Interviewer: What are the target and the starting design?

Designer: The target is thymidine kinase, and the binder is a 68-residue minibinder. Every structure, gain, loss and neutral result discussed here is a computed estimate, not a measurement.

Target sequence: MFLENTVNHKEQFGWIEVICGSMFSGKTEELIRRLKRAQFAKQKVEIFKPSVDIRYNEDMVVSHDANEIRSTPVPAAANIPILADGCDVVGIDEAQFFDDEIVRVCNDLANKGIRVIVAGLDMDFKGNPFGPMPNLMATAEYVTKVHAICTRTGNLAQFSYRKAASDALVLLGETENYEPLSRAAYYKAMRSEKSQSTNTNKMEQLDFNSEDSNA

Starting design: MATLKELVEKSFMRALYIIDMYYNGNLKEFLKDLRKGLFPGAFSPFKGYSDEELEEAYQQEKEKLEAQ

Interviewer: The first mutant is D20->E/Y22->Q, with both swaps in the binder's helix 1. How does it fare?

Designer: It is a poorer predicted binder than the starting design, which stays the current lead. In the lead, D20 forms a salt bridge with target R162 and a hydrogen bond to target Y178, while Y22 packs against target V52 and D53. The model settles on no reliable placement for the mutant, so its new contacts can't be read. Glutamate keeps the charge but is longer, and glutamine gives up an aromatic ring; either could plausibly hurt.

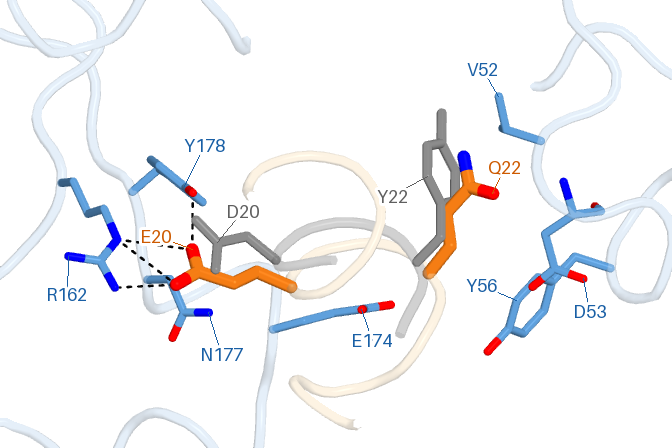
Binder swaps D20->E and Y22->Q near target V52, D53, R162 and Y178, with old side chains gray, new ones orange and target residues blue. Only one of the repeated predictions is pictured each time, with dashes for its possible hydrogen bonds; the text follows the consensus of the predictions, so the two can differ.

Interviewer: Next is M13->L/D20->N, again in helix 1.

Designer: This pair is predicted to be strongly damaging, and the starting design remains the lead. M13 lies against target D124, F125 and F130, and D20 pairs with target R162. Asparagine is neutral, so it can't keep that salt bridge, which is a likely part of the loss. Leucine is still nonpolar, but the mutant has no dependable pose to show how it sits, and the two effects can't be separated.

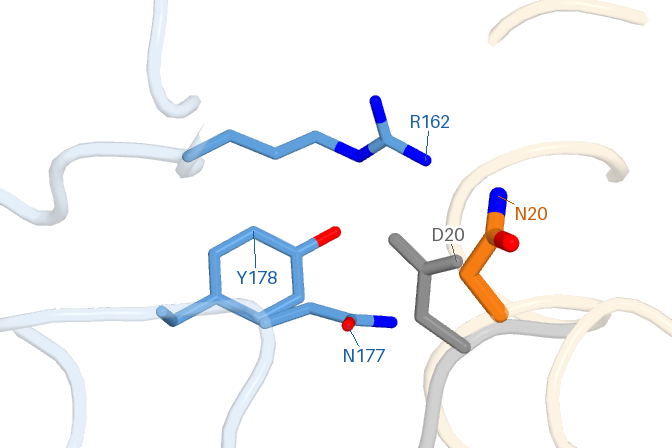
Binder swap D20->N, laid onto the earlier design's pose, near target R162, N177 and Y178.

Interviewer: Then N24->Y/F39->L/L65->F: two loop positions and one in helix 3.

Designer: Predicted binding is severely impaired, so nothing is carried forward. Before the swaps, N24 only grazes target V170, F39 packs on target V52, and L65 covers target F125 and K126. Afterwards the placement is too uncertain to read. Leucine lacks the aromatic ring F39 offers V52, which may matter, but three changes arrive together and the contacts don't single one out.

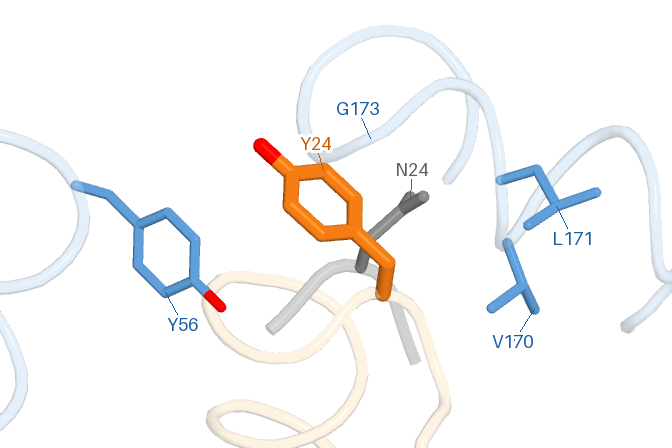
Binder swap N24->Y near target Y56, V170, L171 and G173.

Interviewer: D20->S/E29->D/L65->Y touches helices 1, 2 and 3. What happens?

Designer: It ranks far lower than the current lead, still the starting design. D20's salt bridge to target R162 is again at stake, and serine has no charge to maintain it. That is a reasonable suspect, not a proven cause. E29 makes only slight contact with target R55, and L65 packs on target F125 and K126. With no trustworthy pose, what the new side chains do there stays unknown.

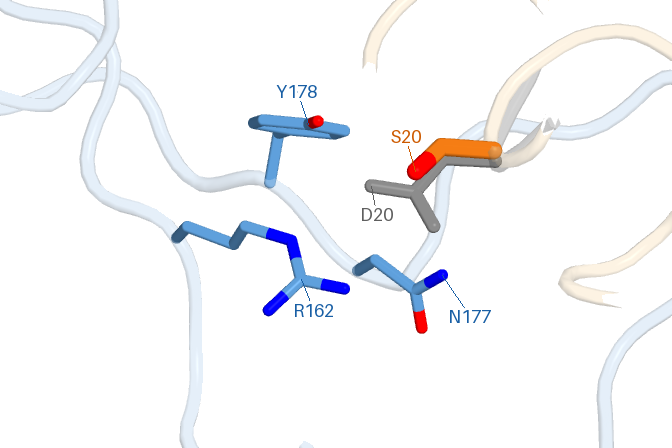
Binder swap D20->S, laid onto the earlier design's pose, near target R162, N177 and Y178.

Interviewer: Four swaps now: Y22->H in helix 1, E29->W and D33->Y in helix 2, and A42->L in a loop.

Designer: The mutant is a much poorer predicted binder, and the lead doesn't change. Y22 is the only one of the four with substantial contacts beforehand, on target V52 and D53. E29, D33 and A42 lightly touch target R55, I54 and D99 in turn. Histidine is smaller and more polar than tyrosine, so it may cover V52 less well. The model gives no firm pose, so blame can't be divided among the four.

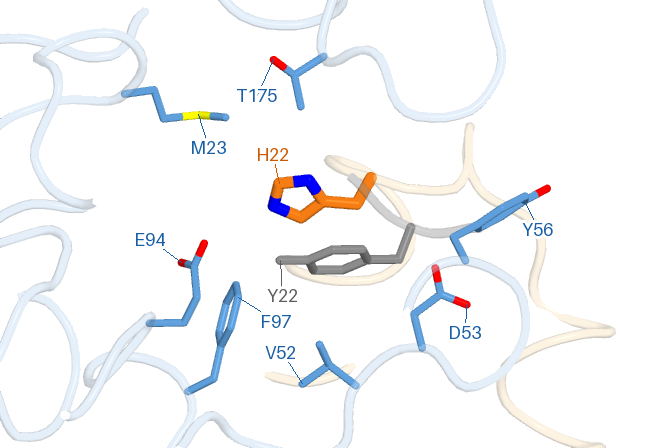
Binder swap Y22->H, laid onto the earlier design's pose, near target V52, D53 and F97.

Interviewer: What about Y23->F/P40->E, both in loops?

Designer: This one is predicted to improve binding, and it becomes the current lead. Y23 has no steady contact with the target, whereas F23 packs on target V52. Losing the hydroxyl makes the ring less polar, which plausibly suits a valine. Position 40 makes the same light contact with target P75 before and after. Nearby, Y22 stops packing on target D53. The new F23 contact fits the gain, but neither swap is tested alone.

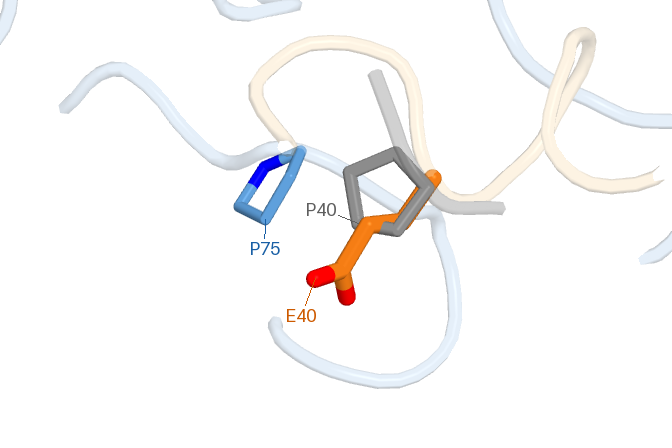
Binder swap P40->E near target P75.

Interviewer: On that lead, consider M13->H/L16->I in helix 1, D33->Y in helix 2 and L65->Y in helix 3.

Designer: The combination is predicted to be highly damaging, so the F23/E40 design stays in front. This time the pose is readable. H13 gains a hydrogen bond to target D124 but no longer packs on target F125 or K126. I16 keeps L16's contacts with target F125 and R162. Y33 still packs on target I54 but loses a hydrogen bond to its backbone, and Y65 keeps target K126 while losing F125. Reduced nonpolar cover over F125 is the likeliest common thread.

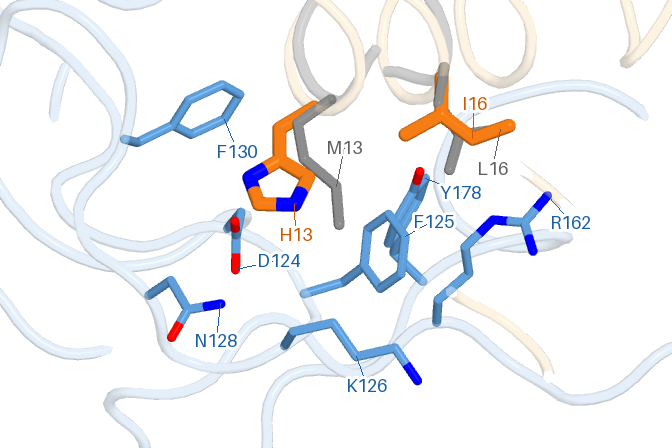
Binder swaps M13->H and L16->I near target D124, F125, K126 and R162.

Interviewer: How do L16->M/Y22->L in helix 1 and D33->I in helix 2 do together?

Designer: They rank far below the current lead and are dropped. L16 packs on target F125 and R162. Y22 packs on target V52, and its backbone hydrogen-bonds to target R55. D33 sits close to target D53, a like charge, yet also hydrogen-bonds to the backbone of target I54. Isoleucine can't make that side-chain hydrogen bond, one possible cost. All three replacements are nonpolar, but without a confident pose their own contacts remain unknown.

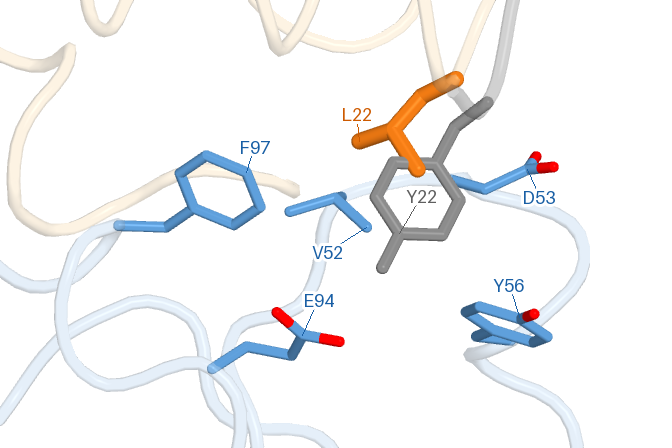
Binder swap Y22->L, laid onto the earlier design's pose, near target V52, D53 and F97.

Interviewer: And M13->D/Y17->I/Y22->I in helix 1, with L38->W in a loop?

Designer: Predicted binding drops sharply, and the lead stands. Y17 is the most connected residue here: it packs on target M23, F97, L121, D124, F125, F130 and Y178, and its side chain hydrogen-bonds to the backbone of F125. Isoleucine has neither the ring nor the hydroxyl, so much of that is probably lost. D13 would also bring a negative charge near target D124. L38 starts out against target S51, D53 and I54, but the uncertain pose hides what tryptophan does there.

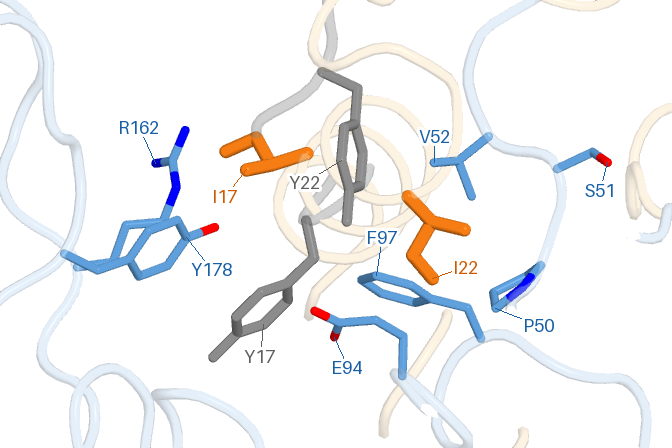
Binder swaps Y17->I and Y22->I, laid onto the earlier design's pose, near target V52, F97, R162 and Y178.

Interviewer: Next, R14->N/Y17->R/D20->N in helix 1, plus L38->M in the loop.

Designer: The model expects a heavy loss, and the F23/E40 design is retained. R14 packs on target F97 and F130 and hydrogen-bonds to the backbone of target F98. Y17 occupies the largely nonpolar pocket just described, and D20 pairs with target R162. Putting a charged arginine among those greasy residues is a plausible problem, though three other swaps come with it and no reliable pose shows the result.

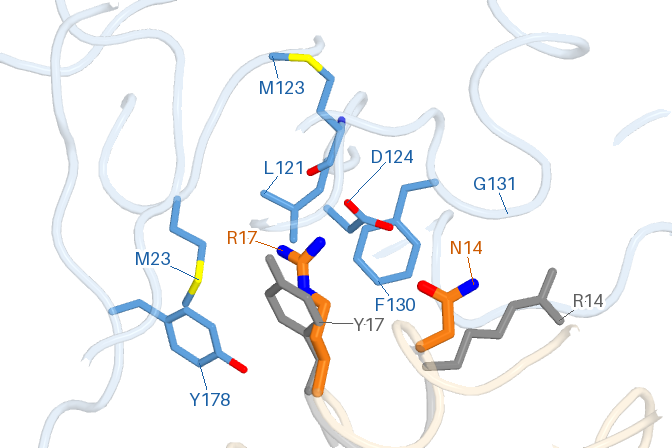
Binder swaps R14->N and Y17->R, laid onto the earlier design's pose, near target M23, L121, D124, F130 and Y178.

Interviewer: A pair now: M21->F in helix 1 and L65->D in helix 3.

Designer: It is a far poorer predicted binder, so neither swap is kept. M21 packs on target M23 and F97, and L65 on target F125 and K126. Phenylalanine is also nonpolar but bulkier and more rigid, so it may not fit M21's place. An aspartate near K126 looks reasonable on charge alone. The pose is too unsure to say which change does the harm.

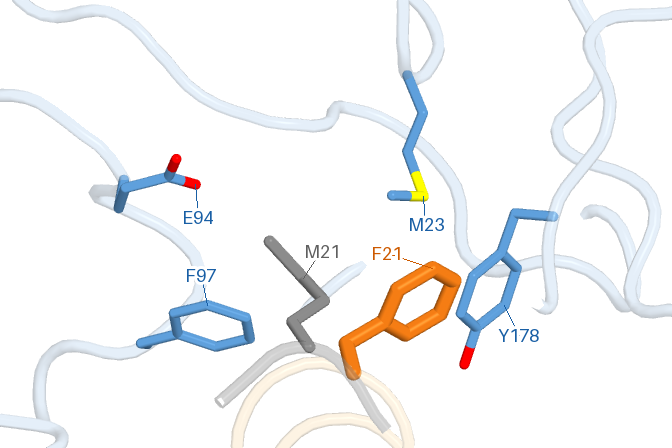
Binder swap M21->F, laid onto the earlier design's pose, near target M23, F97 and Y178.

Interviewer: L65->D returns with S11->N in helix 1, D33->E in helix 2 and L38->A in a loop. Does the company matter?

Designer: Here the set is predicted to be advantageous, and all four swaps join the current lead. D65 forms a salt bridge with target K126, and its backbone hydrogen-bonds to K126 too. Opposite charges make that the clearest likely benefit, but it isn't isolated. E33 remains near target D53, a like charge, and loses the hydrogen bond to I54. A38 trades its predecessor's contacts for target V52, while position 11 has no steady contact either way. Elsewhere, Y22 gains target F97, F39 gains P50 and a backbone hydrogen bond with S51, and A42 loses D99.

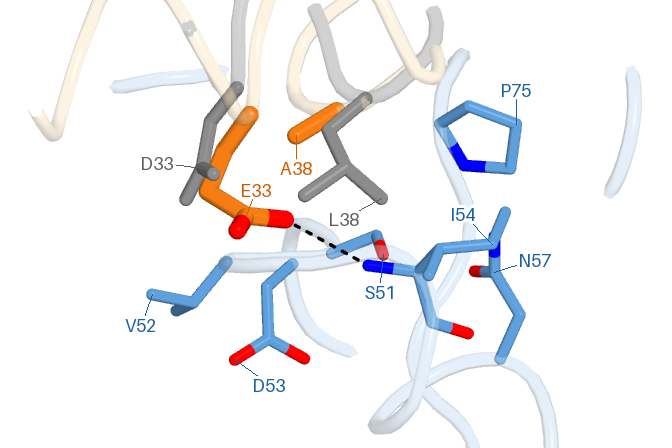
Binder swaps D33->E and L38->A near target S51, V52, D53 and I54.

Interviewer: From there, K36->L in helix 2, E40->R in a loop and D65->R in helix 3?

Designer: That mutant ranks lower, and the lead keeps E40 and D65. R65 only brushes target K126, and the salt bridge is gone; two positive charges side by side probably repel. R40 packs on target P75 but loses a backbone hydrogen bond with it, and position 36 grazes target I54 both ways. There are gains too, including a salt bridge from binder K10 to target D100, but they don't rescue the prediction.

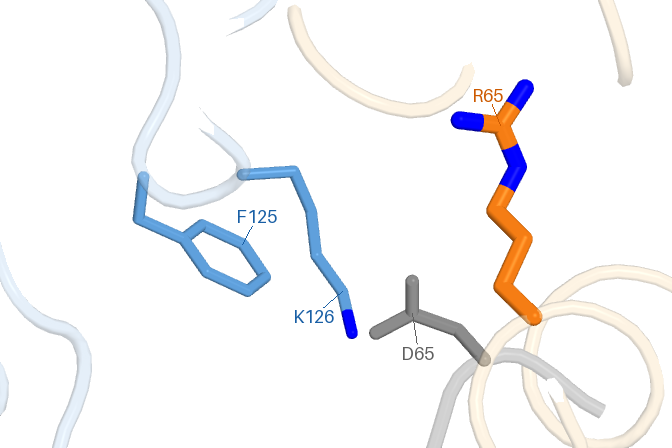
Binder swap D65->R near target F125 and K126.

Interviewer: Y17->F/D20->E/M21->A in helix 1, with K36->E in helix 2. Y17->F removes just a hydroxyl; is it mild?

Designer: Not in this combination, which is predicted to be severely damaging; the lead is unchanged. Phenylalanine keeps the ring but can't supply Y17's side-chain hydrogen bond to the backbone of target F125, a likely cost. D20 also has its salt bridge with target R162 to lose, and alanine is much smaller than the methionine that covers target M23 and F97. No dependable pose emerges, so the shares stay unresolved.

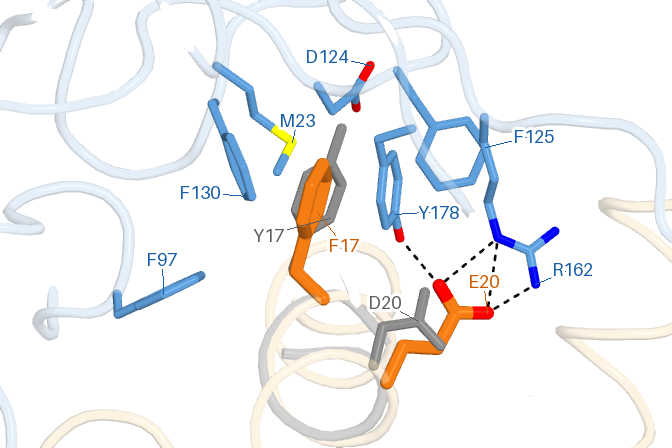
Binder swaps Y17->F and D20->E near target F97, F125, R162 and Y178.

Interviewer: Now I18->Q in helix 1, P45->G in a loop and E61->Q in helix 3.

Designer: Together they make a better predicted binder, and this becomes the current lead. Q18 still packs on target F97, as I18 does. Positions 45 and 61 have no steady target contact before or after. Elsewhere, K10 and R14 both gain salt bridges with target D100, and F30 packs on V52. In exchange, Y22 and A38 lose V52, and F39 loses P50. The added charge pairs may account for the gain, but the contacts don't reveal which swap brings them about.

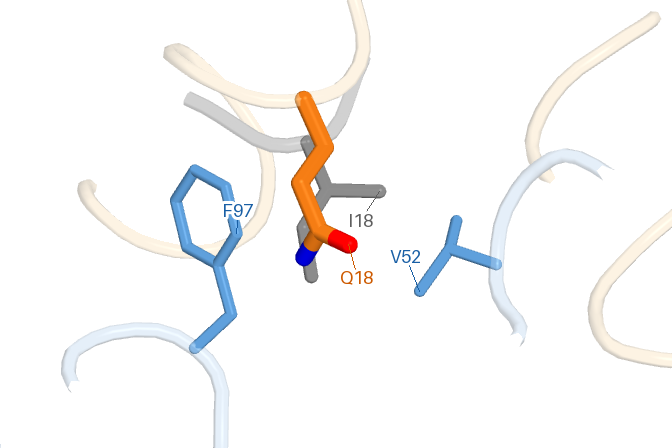
Binder swap I18->Q near target V52 and F97.

Interviewer: What do N24->D/E40->R in loops and E33->Q in helix 2 do to that lead?

Designer: They are predicted to impair binding, so the lead holds. N24 lightly touches target V170, L171, L172 and G173, and D24 loses those touches, perhaps because a charge is less at home beside mostly nonpolar residues. Q33 keeps E33's faint contacts with target V52 and D53 and adds R55. Position 40 packs on target P75 either way. These are small differences, and they don't fully explain the drop.

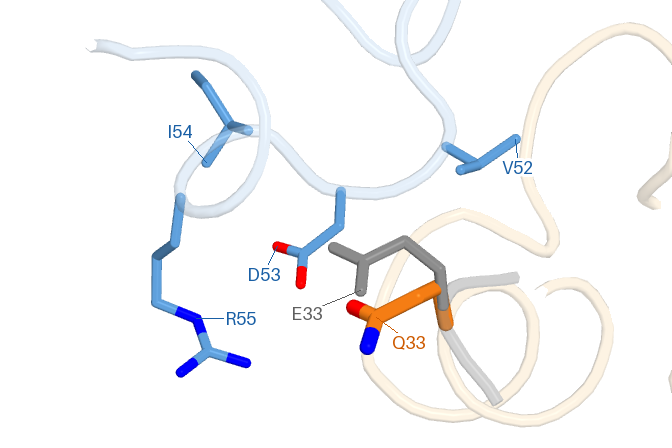
Binder swap E33->Q near target V52, D53, I54 and R55.

Interviewer: And Y17->F/D20->S in helix 1, with E66->Q in helix 3?

Designer: This is a much poorer predicted binder, and the lead is not replaced. E66 has no steady target contact, so attention falls on the other two. F17 can't make the hydrogen bond to the backbone of target F125, and S20 can't form the salt bridge with target R162. Losing either polar link could hurt, but the model offers no firm pose to apportion the damage.

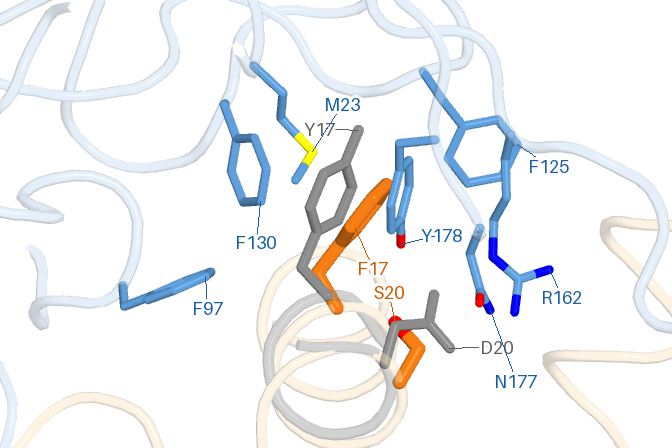
Binder swaps Y17->F and D20->S, laid onto the earlier design's pose, near target F97, F125, R162 and Y178.

Interviewer: So which design ends up on top?

Designer: The lead set by I18->Q/P45->G/E61->Q, which also carries the swaps from the two earlier improvements. It ranks far above the starting design, and its interface is predicted with confidence.

Final design: MATLKELVEKNFMRALYQIDMYFNGNLKEFLKELRKGAFEGAFSGFKGYSDEELEEAYQQQKEKDEAQ

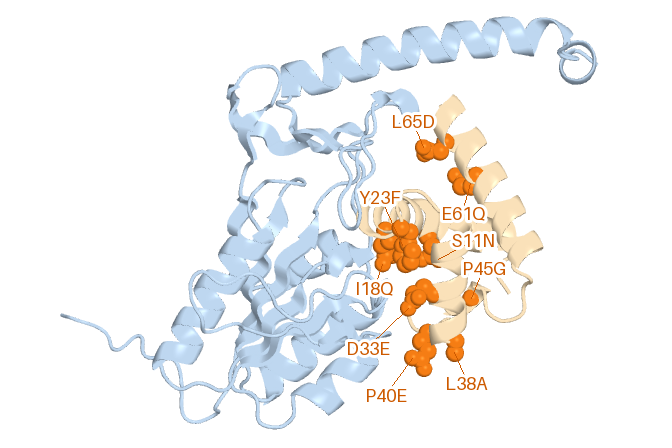
The whole final complex, with the target pale blue, the binder pale orange and the side chains that differ from the start shown as orange spheres.

Interviewer: What does this target want from a binder?

Designer: The predictions favor a helix 1 that combines nonpolar cover with a few exact polar links. Y17 is its center: a large aromatic ring among target M23, F97, L121, F125, F130 and Y178, with a hydroxyl to reach the backbone of F125. Isoleucine, arginine and phenylalanine all appear there only in mutants that rank far lower. M13, L16 and M21 favor the nonpolar side chains they already have; even similar replacements appear only in losing sets.

At position 20, the predictions favor aspartate, facing target R162 and Y178. Glutamate, asparagine and serine never appear in an improved design. R14 is best left alone, since it reaches target D100, F97 and nearby backbone, though only one swap is tried there. Y22 also looks worth keeping, although its contacts shift from lead to lead.

Around the edge, F23 suits target V52, and D65 suits K126, where arginine invites repulsion. Yet D65 also appears in a losing mutant, so it needs the right surroundings. Position 18 accepts glutamine against F97. Glutamate at position 40 is in every lead after the start, while arginine there appears in two losing sets.

What to avoid, then, is stripping charge from position 20, putting charge into the Y17 pocket, or placing positive charge beside K126. Most swaps arrive in groups, so these are patterns to test, not settled rules.